The target, an ABM domain-containing protein from Actinomycetota: MDTIGFIAPLLPGKTETDRVAMTSCWRGERKEAYERSRRRLGITREAVFIQPTPNGDVAVVYWEADDVGAALKGMAASDDPFDEWFRDHVREVHGVNLEDGFPPPEQVMDFRAS

The starting design, a 65-residue minibinder: MSKSDKKMELFKKINLKAYELNPGFQGIVIPSSAFDDVDVLNVEDVEVEFDEDGNLHVTFTEYEQ

Predicted complex (target, then binder):
């Protein structure tokens, strides 16, 4: 099982659009399609927080997944109607094309225990 | 609080602190095995910093025993 966390800045004026869309997946009209999509992708937990910052609003995303790389690839390439909608949604609120894949995260993990 | 809930809170805090220091930062991928040596439920706080090469350093502070 893999864990990933990341920040996806919201385009100006898109915070409410994102809040409504995410709520529709969590407990609204898209719930069944969303849950079917995430189960197929192997994502076992997804949380999204909307956080105001001095640089604008951001979505803070947390996943637990069987294989994060496979989930990202599947999300980018899927012909499932929910996944197509989700990619369009991400383009609208973040300005990102999931079909092109994510830019590699700037990764350094330097674990220290005190 | 569950271990999963605590990890989620720590990941949120790490990413927000890193973003505050460097708005170009977009997140980290941490494999679950990174927490094998950390008593996650005993973590009091987390600190982050970027070194000269742009590497993110994360330090966990545990509650005193």
């Amino acid at each position: 099982m893999d864990t990933i966390g990341f920040i996806a800045p919201l385009l100006p004026g898109k915070t409410e659009t994102d809040r409504v869309a995410m709520t529709s997946c969590w407990r609204g009209e898209r719930k069944e399609a969303y849950e079917r999509s995430r189960r197929r992708l192997g994502i076992t937990r997804e949380a999204v927080f909307i956080q105001p910052t001095p640089n604008g609003d951001v979505a803070v995303v947390y996943w637990e997944a069987d294989d994060v790389g496979a989930a990202l690839k599947g999300m980018a390439a899927s012909d499932d109607p929910f996944d197509e909608w989700f990619r369009d949604h991400v383009r609208e609120v973040h300005g990102v094309n999931l079909e092109d894949g994510f830019p590699p995260p700037e990764q350094v993990m330097d674990f220290r225990a005190s | 609080m569950s271990k999963s809930d605590k990890k989620m809170e720590l990941f949120k805090k790490i990413n927000l602190k890193a973003y505050e220091l460097n708005p170009g930062f977009q997140g980290i991928v941490i494999p679950s095995s990174a927490f094998d040596d950390v008593d996650v439920l005993n973590v009091e706080d987390v600190e982050v910093e970027f070194d000269e090469d742009g590497n993110l350093h994360v330090t966990f502070t545990e509650y005193e025993q």

The site is a face of the target's β-sheet and the exposed edge of its first strand. The binder's first helix lies across the face, with Met8, Phe11, Lys12, Leu16 and Tyr19 on a mostly nonpolar surface that includes the target's Ile7, Phe49, Val60 and Tyr62. At the start of that helix, Ser4 and Asp5 meet the target's Arg45. Along the edge, the binder's Gln26 and Ile28 make backbone hydrogen bonds to the target's Ile7 and Gly5. All the structures and effects here come from a structure prediction model, and real binding may differ.

We begin with I28V, for which predicted binding holds. This residue, in the binder's first strand, grips the target's Gly5 through its backbone, and valine, another β-branched residue at home in a strand, keeps that bond. The binder's Pro23 lets go of the target's Asn55 at no apparent cost. The starting design remains the current lead.

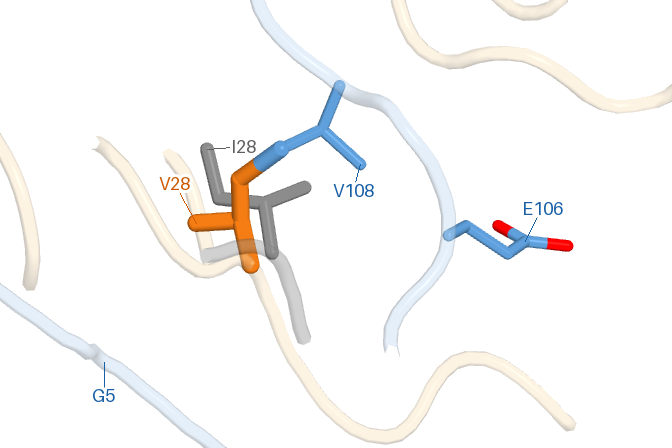
I28V beside the target's Gly5, Glu106 and Val108, with the old side chain gray, the new one orange and target residues blue. Only one of the repeated predictions is pictured each time, with dashes for its possible hydrogen bonds; some don't hold up in repeat predictions, and the text doesn't count them.

Per the model, V29T probably does not alter affinity. Threonine has nearly the shape of valine and rests on the target's Ile4 just as valine does, so this spot seems to tolerate a hydroxyl. The swap is not kept.

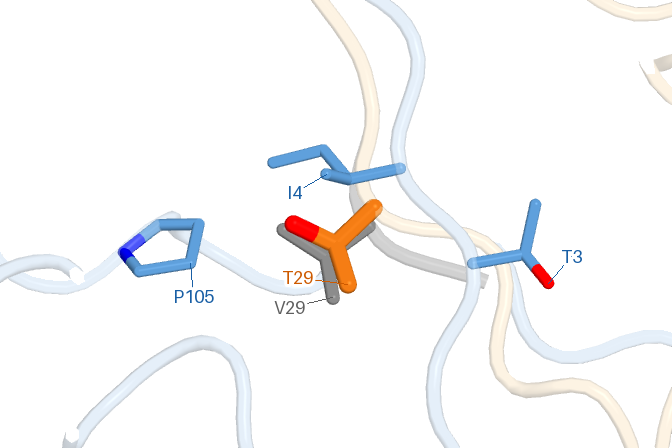
V29T with the target's Thr3, Ile4 and Pro105.

The K12Y mutant should bind about as well as the current lead. In the first helix, lysine lays its long aliphatic stem on the target's Phe49 and Val60. Tyrosine covers the same residues and adds a hydrogen bond to the target's Gln51, but the binder's Leu16 comes off Val60. Gain and loss may cancel, and the lead is unchanged.

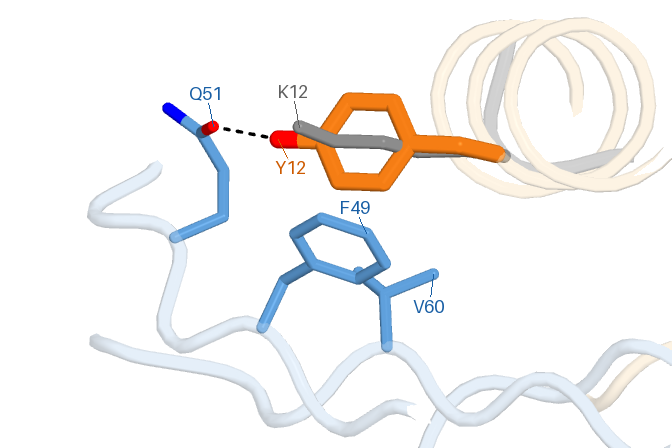
K12Y with the target's Phe49, Gln51 and Val60.

With F11W/L16A/P31H/H57R, predicted binding drops sharply, and the model cannot place the binder with any confidence. Phe11 had been sitting against the target's Thr3, Ile4 and Tyr62, and Leu16 against its Gln51 and Val60; the other two positions had no stable contact. Tryptophan may crowd one site while alanine empties the other, but the swaps cannot be judged separately.

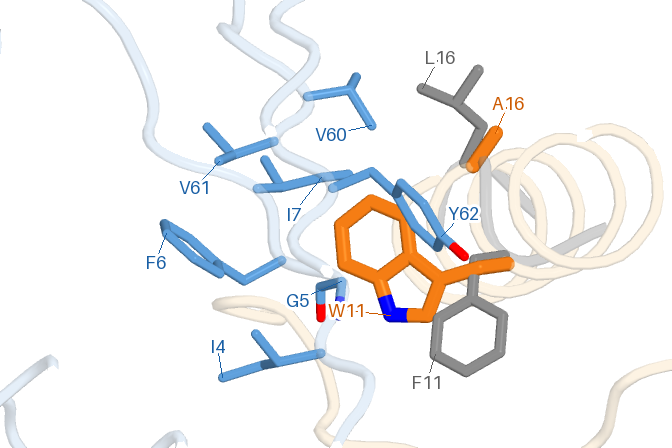
F11W and L16A laid onto the earlier pose, near the target's Ile4, Gly5, Val60 and Tyr62.

Next comes L16H/G27W/I28R/V29W, and modelled binding is far worse, with no reliable pose. Three swaps put very large side chains on the binder strand that runs along the target's Ile4 and Gly5, and the fourth makes the Leu16 contact more polar. Crowding at the strand edge is plausible, though unproven.

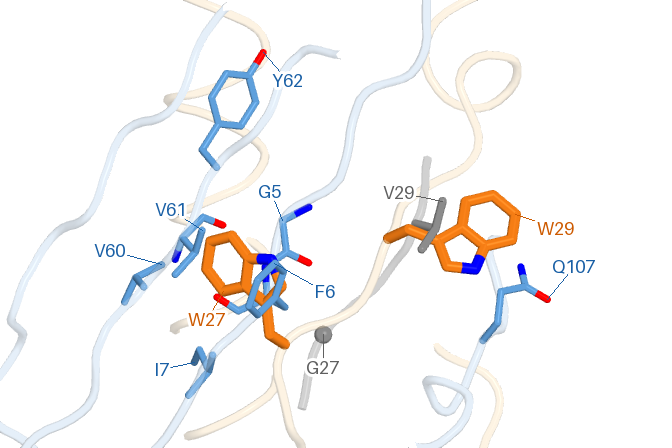
V29W and G27W laid onto the earlier pose, near the target's Gly5, Phe6, Ile7 and Gln107.

Per the model, F11H/K12Y/N15A/I28V probably boosts affinity a great deal. His11 keeps the packing that phenylalanine had, extends it to the target's Gly5, and hydrogen-bonds to the target's Thr3 and the Gly5 backbone. An imidazole suits such a place, where a ring can lie flat with polar partners in reach. Tyr12 again finds the target's Gln51, Val28 keeps its backbone bond, and Ala15 touches only Ile7, where asparagine had also covered the target's Gly5 and Phe6.

K12Y and I28V were neutral alone, so I suspect His11, Ala15 or the combination; the smaller alanine may give the histidine room. All four swaps go forward in the new lead.

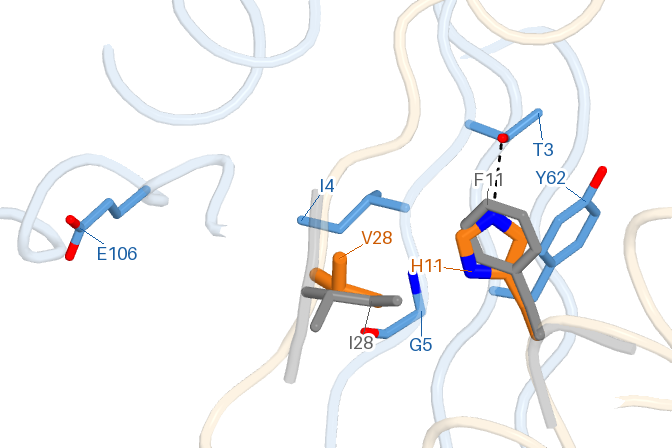
F11H and I28V with the target's Thr3, Ile4, Gly5, Tyr62 and Glu106.

The Y63K mutant should bind as well as the current lead. Neither tyrosine nor lysine makes a lasting target contact from this loop near the binder's C-terminus, which probably explains the indifference. Tyr63 stays.

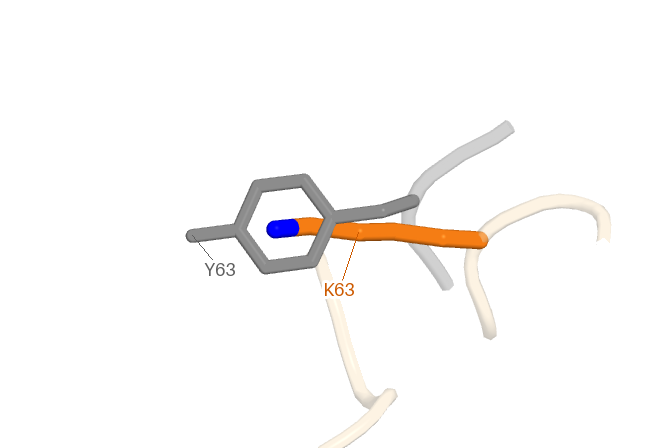
Y63K, with no target residue close enough to be drawn.

For Y12V/A15V/G27F/V58P, binding falls steeply in the prediction, and the pose shifts. Val12 still touches the target's Phe49 and Val60 but cannot hydrogen-bond to Gln51. Val15 spreads onto the target's Gly5 and Phe6, and Phe27 presses against its Ile4, Phe6 and Pro105. In the binder's third strand, proline loses the contact valine had with the target's Met109, and it also lacks the amide hydrogen used in strand pairing. Whichever swap matters most, the added packing does not compensate.

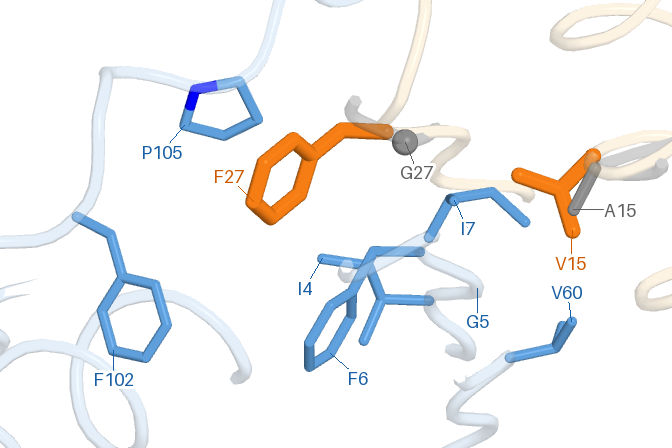
G27F and A15V with the target's Ile4, Gly5, Phe6, Ile7 and Pro105.

With V58E alone, predicted binding worsens greatly. The binder's Val58 rests on the target's Met109, whereas glutamate finds no steady partner. The binder shifts, and both its Gln26 and Val28 lose their backbone bonds to the target's first strand. I infer that this nonpolar contact helps hold the whole binder in register, a job for which a carboxylate is poorly suited.

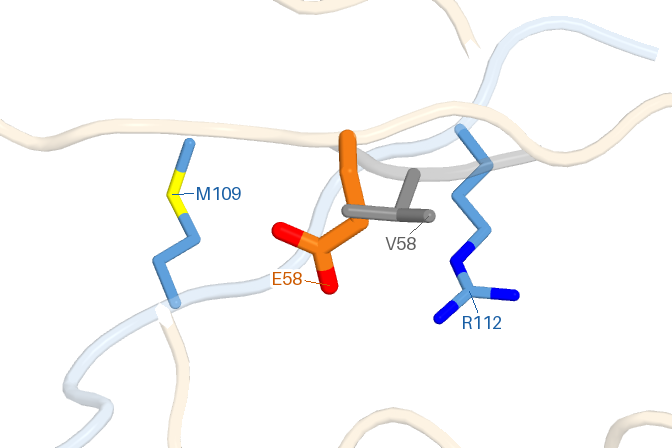
V58E with the target's Met109 and Arg112.

The model suggests that A15V/Y19A/F25Y/V29R lowers affinity by a wide margin. Arg29 gains a salt bridge to the target's Asp2 but gives up valine's packing on the target's Ile4, Val68 and Pro105. Ala19 only grazes the target's Ile7, which tyrosine had covered, and Tyr25 loses the contact phenylalanine made with that same residue. Val15 again spreads over the target's Gly5 and Phe6. Taken together, the new ion pair seems a poor exchange for so much nonpolar contact.

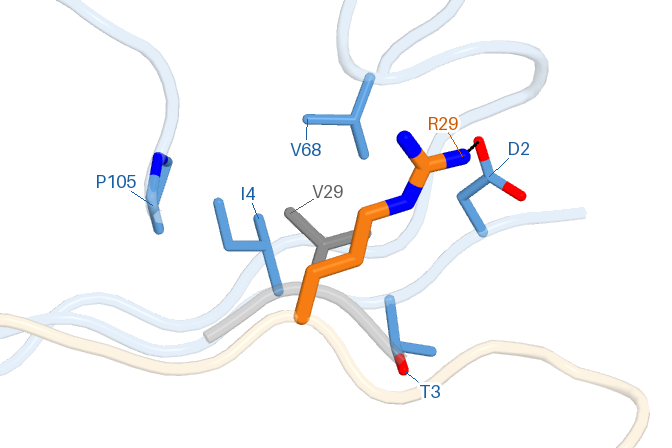
V29R with the target's Asp2, Ile4, Val68 and Pro105.

The D5Q mutant should bind far less tightly than the current lead, and no convincing pose emerges. Asp5, near the start of the first helix, forms a salt bridge with the target's Arg45. Glutamine can hydrogen-bond but carries no charge, so the ion pair is probably an important anchor for this end of the helix.

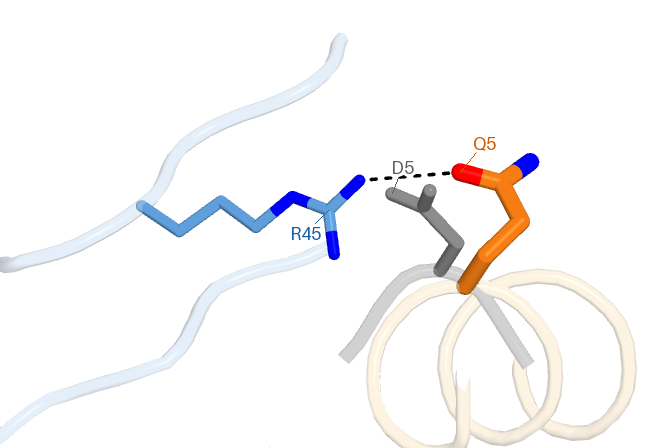
D5Q with the target's Arg45.

With K7I, binding rises, per the model. Lysine at this first-helix position only brushes the target's Thr3 and Tyr62, while isoleucine packs against both. A compact nonpolar side chain likely suits the threonine methyl and the aromatic ring better than a flexible, charged one, and it extends the patch around the binder's His11. This mutant becomes the current lead.

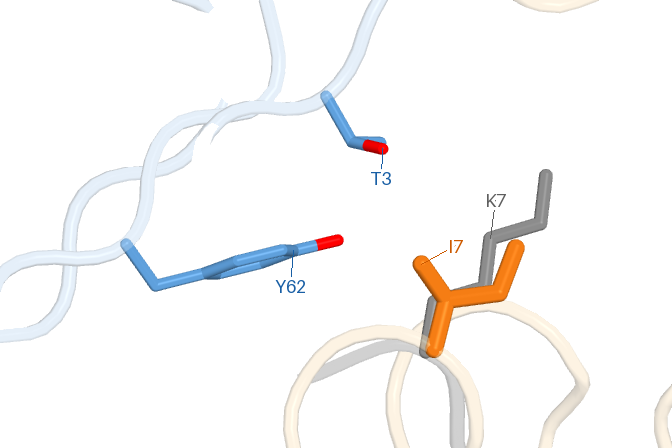
K7I with the target's Thr3 and Tyr62.

The next swap is Y12S, and predicted binding worsens markedly. Serine hardly reaches the target's Phe49 and Val60, and the hydrogen bond to its Gln51 is gone. Since lysine did as well as tyrosine in the starting design, I would put this down to lost length and nonpolar surface more than to the lost bond.

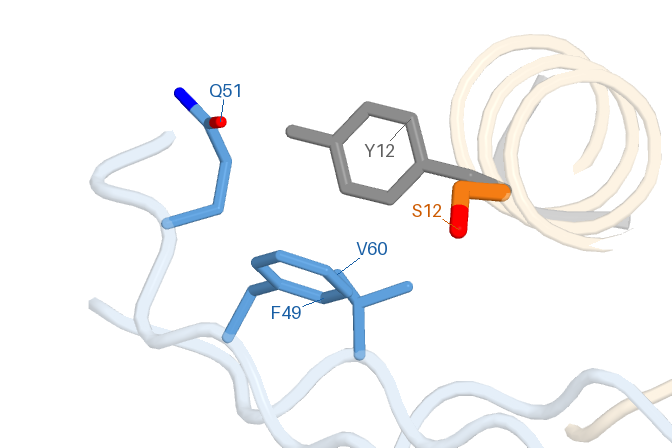
Y12S with the target's Phe49, Gln51 and Val60.

Per the model, H11Y probably lowers affinity substantially. Tyrosine still lies on the target's Ile4, Gly5 and Tyr62, but the hydrogen bonds to Thr3 and the Gly5 backbone disappear, and the binder's Ile7 comes off Thr3 too. The site appears to prefer histidine's smaller ring and well-placed nitrogens, which neither tyrosine nor the original phenylalanine offers.

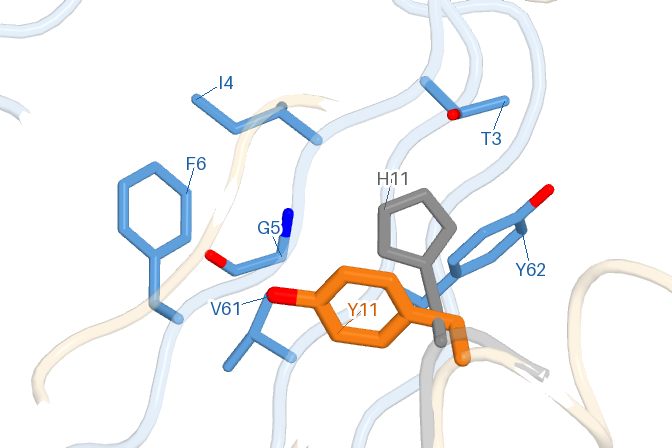
H11Y with the target's Thr3, Ile4, Gly5 and Tyr62.

The M8L/L16Y/F25W/V58I mutant should bind much more weakly than the current lead. Leu8 keeps the target's Phe49 and Tyr62 but lacks methionine's contact with Arg45, and Tyr16 keeps Gln51 but leaves Val60. Trp25 moves from the target's Ile7 to its Phe6, Ala8 and Pro103. Ile58 touches the target's Met109, without the backbone bond to Asp110 that valine makes in the current lead. The swaps look conservative, yet each gives something up, and the losses may add together.

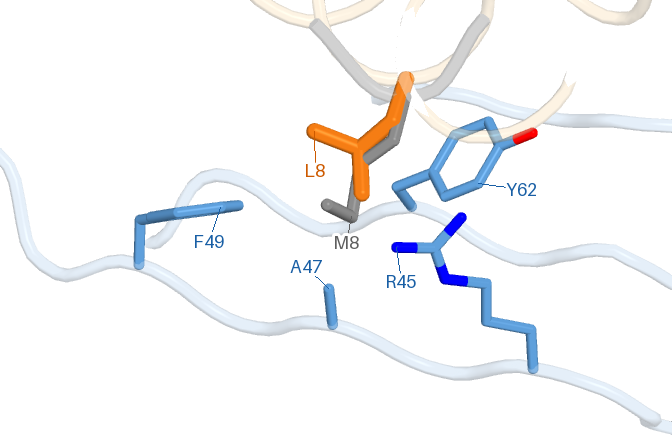
M8L with the target's Arg45, Ala47, Phe49 and Tyr62.

With Y19W/F25H/V28E/E62G, predicted binding drops and the pose moves. Trp19 keeps the target's Ile7 and Pro9 but loses the target's Val58, and His25 no longer reaches Ile7. Glu28 loses the backbone bond to the target's Gly5, and the binder's Gln26 loses its own to Ile7. Gly62 gives up only a glancing contact with the target's Phe111 and Ala113. The undone strand pairing is a likely cause, though I cannot pin it on one swap.

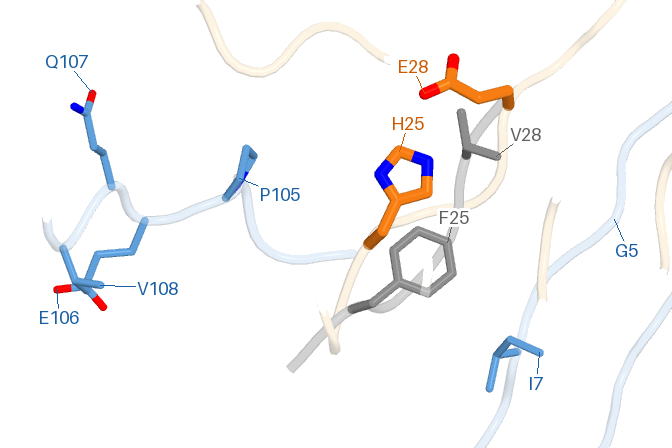
V28E and F25H with the target's Gly5, Ile7, Pro105 and Glu106.

For L16M/V28E/P31I/N55F, modelled binding is far worse, and the binder finds no dependable pose. Three swaps alter contacts: Leu16 with the target's Gln51 and Val60, Val28 with its Gly5, and Pro31 with its Gln107. Asn55 had no steady partner. Glutamate at 28 recurs from the previous mutant and may disfavor strand pairing, but it has not been tested alone.

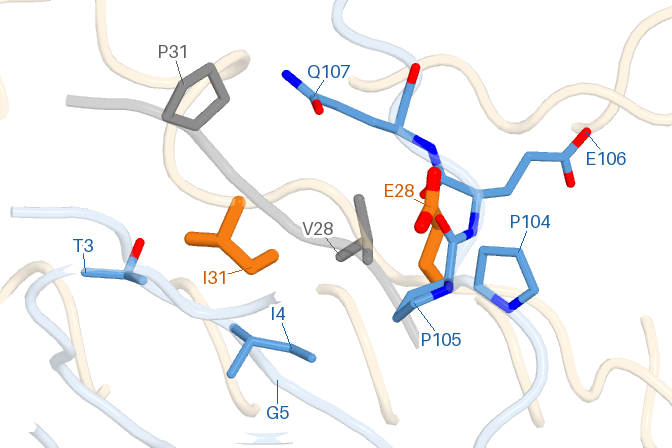
V28E and P31I laid onto the earlier pose, near the target's Gly5, Pro105, Glu106 and Gln107.

In the model, M8E/F35K/N55L/L56Y probably cuts affinity severely, and the pose is again uncertain. Glu8 brings a charge to where methionine lay on the target's Phe49 and Tyr62, which could be costly even with Arg45 nearby. The binder's Phe35 and Leu56 only skim the target and its Asn55 has no stable contact, so those swaps might act through the binder's own fold.

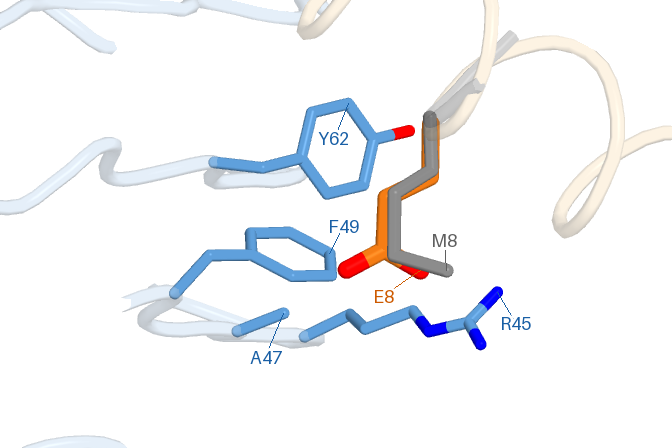
M8E laid onto the earlier pose, near the target's Arg45, Ala47, Phe49 and Tyr62.

The L16R mutant should bind far less tightly than the current lead. Leucine sits on the target's Gln51 and Val60, whereas arginine settles on nothing, and the binder's Tyr19, a helical turn away, loses the target's Pro9. This part of the sheet seems to want a medium-sized nonpolar side chain, consistent with the poor predictions for the combined mutants carrying alanine, histidine or tyrosine here, though even methionine appeared in a poorly rated one.

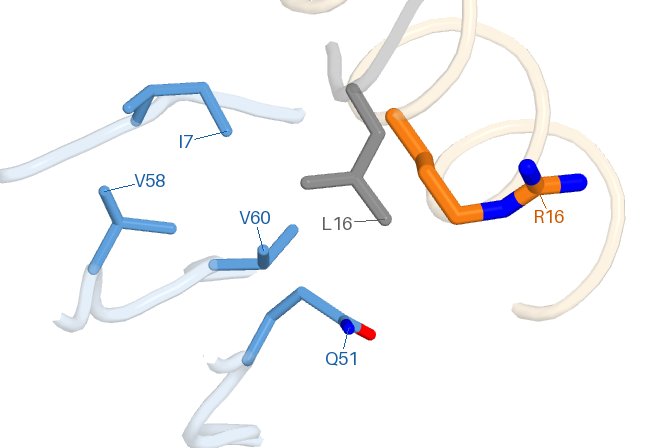
L16R with the target's Ile7, Gln51, Val58 and Val60.

The best design overall carries K7I/F11H/K12Y/N15A/I28V. It has a confidently modelled interface and is predicted to bind far better than the start.

Its sequence is: MSKSDKIMELHYKIALKAYELNPGFQGVVIPSSAFDDVDVLNVEDVEVEFDEDGNLHVTFTEYEQ

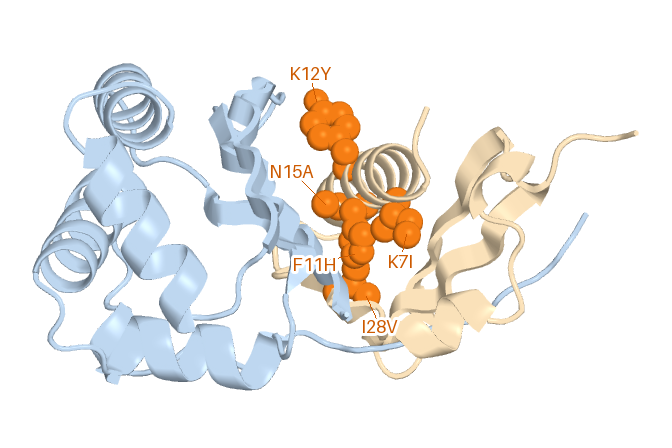
The whole final complex, with the target pale blue, the binder pale orange and the side chains that differ from the start as orange spheres.

For this target, the predictions favor a helix fitted closely to the sheet face. They favor Asp5 opposite the target's Arg45, a nonpolar Ile7 on its Thr3 and Tyr62, and His11 hydrogen-bonded to its Thr3 and the Gly5 backbone. Binder position 12 needs a long side chain, such as tyrosine or lysine, to cover the target's Phe49 and Val60, with leucine alongside at 16. The binder's Met8, Ala15, Tyr19 and Phe25 complete this surface, although their evidence comes only from combined swaps.

The predictions also favor intact backbone pairing, from binder residues 26, 28 and 30 to the target's first strand and from binder Val58 to the target's Asp110. β-branched residues serve well here: valine or isoleucine at 28, valine or threonine at 29, and valine at 58. What they disfavor is a charge at 16 or 58, loss of the charge at 5, serine at 12, tyrosine at 11 and, less certainly, bulky or charged side chains along binder residues 27 to 29.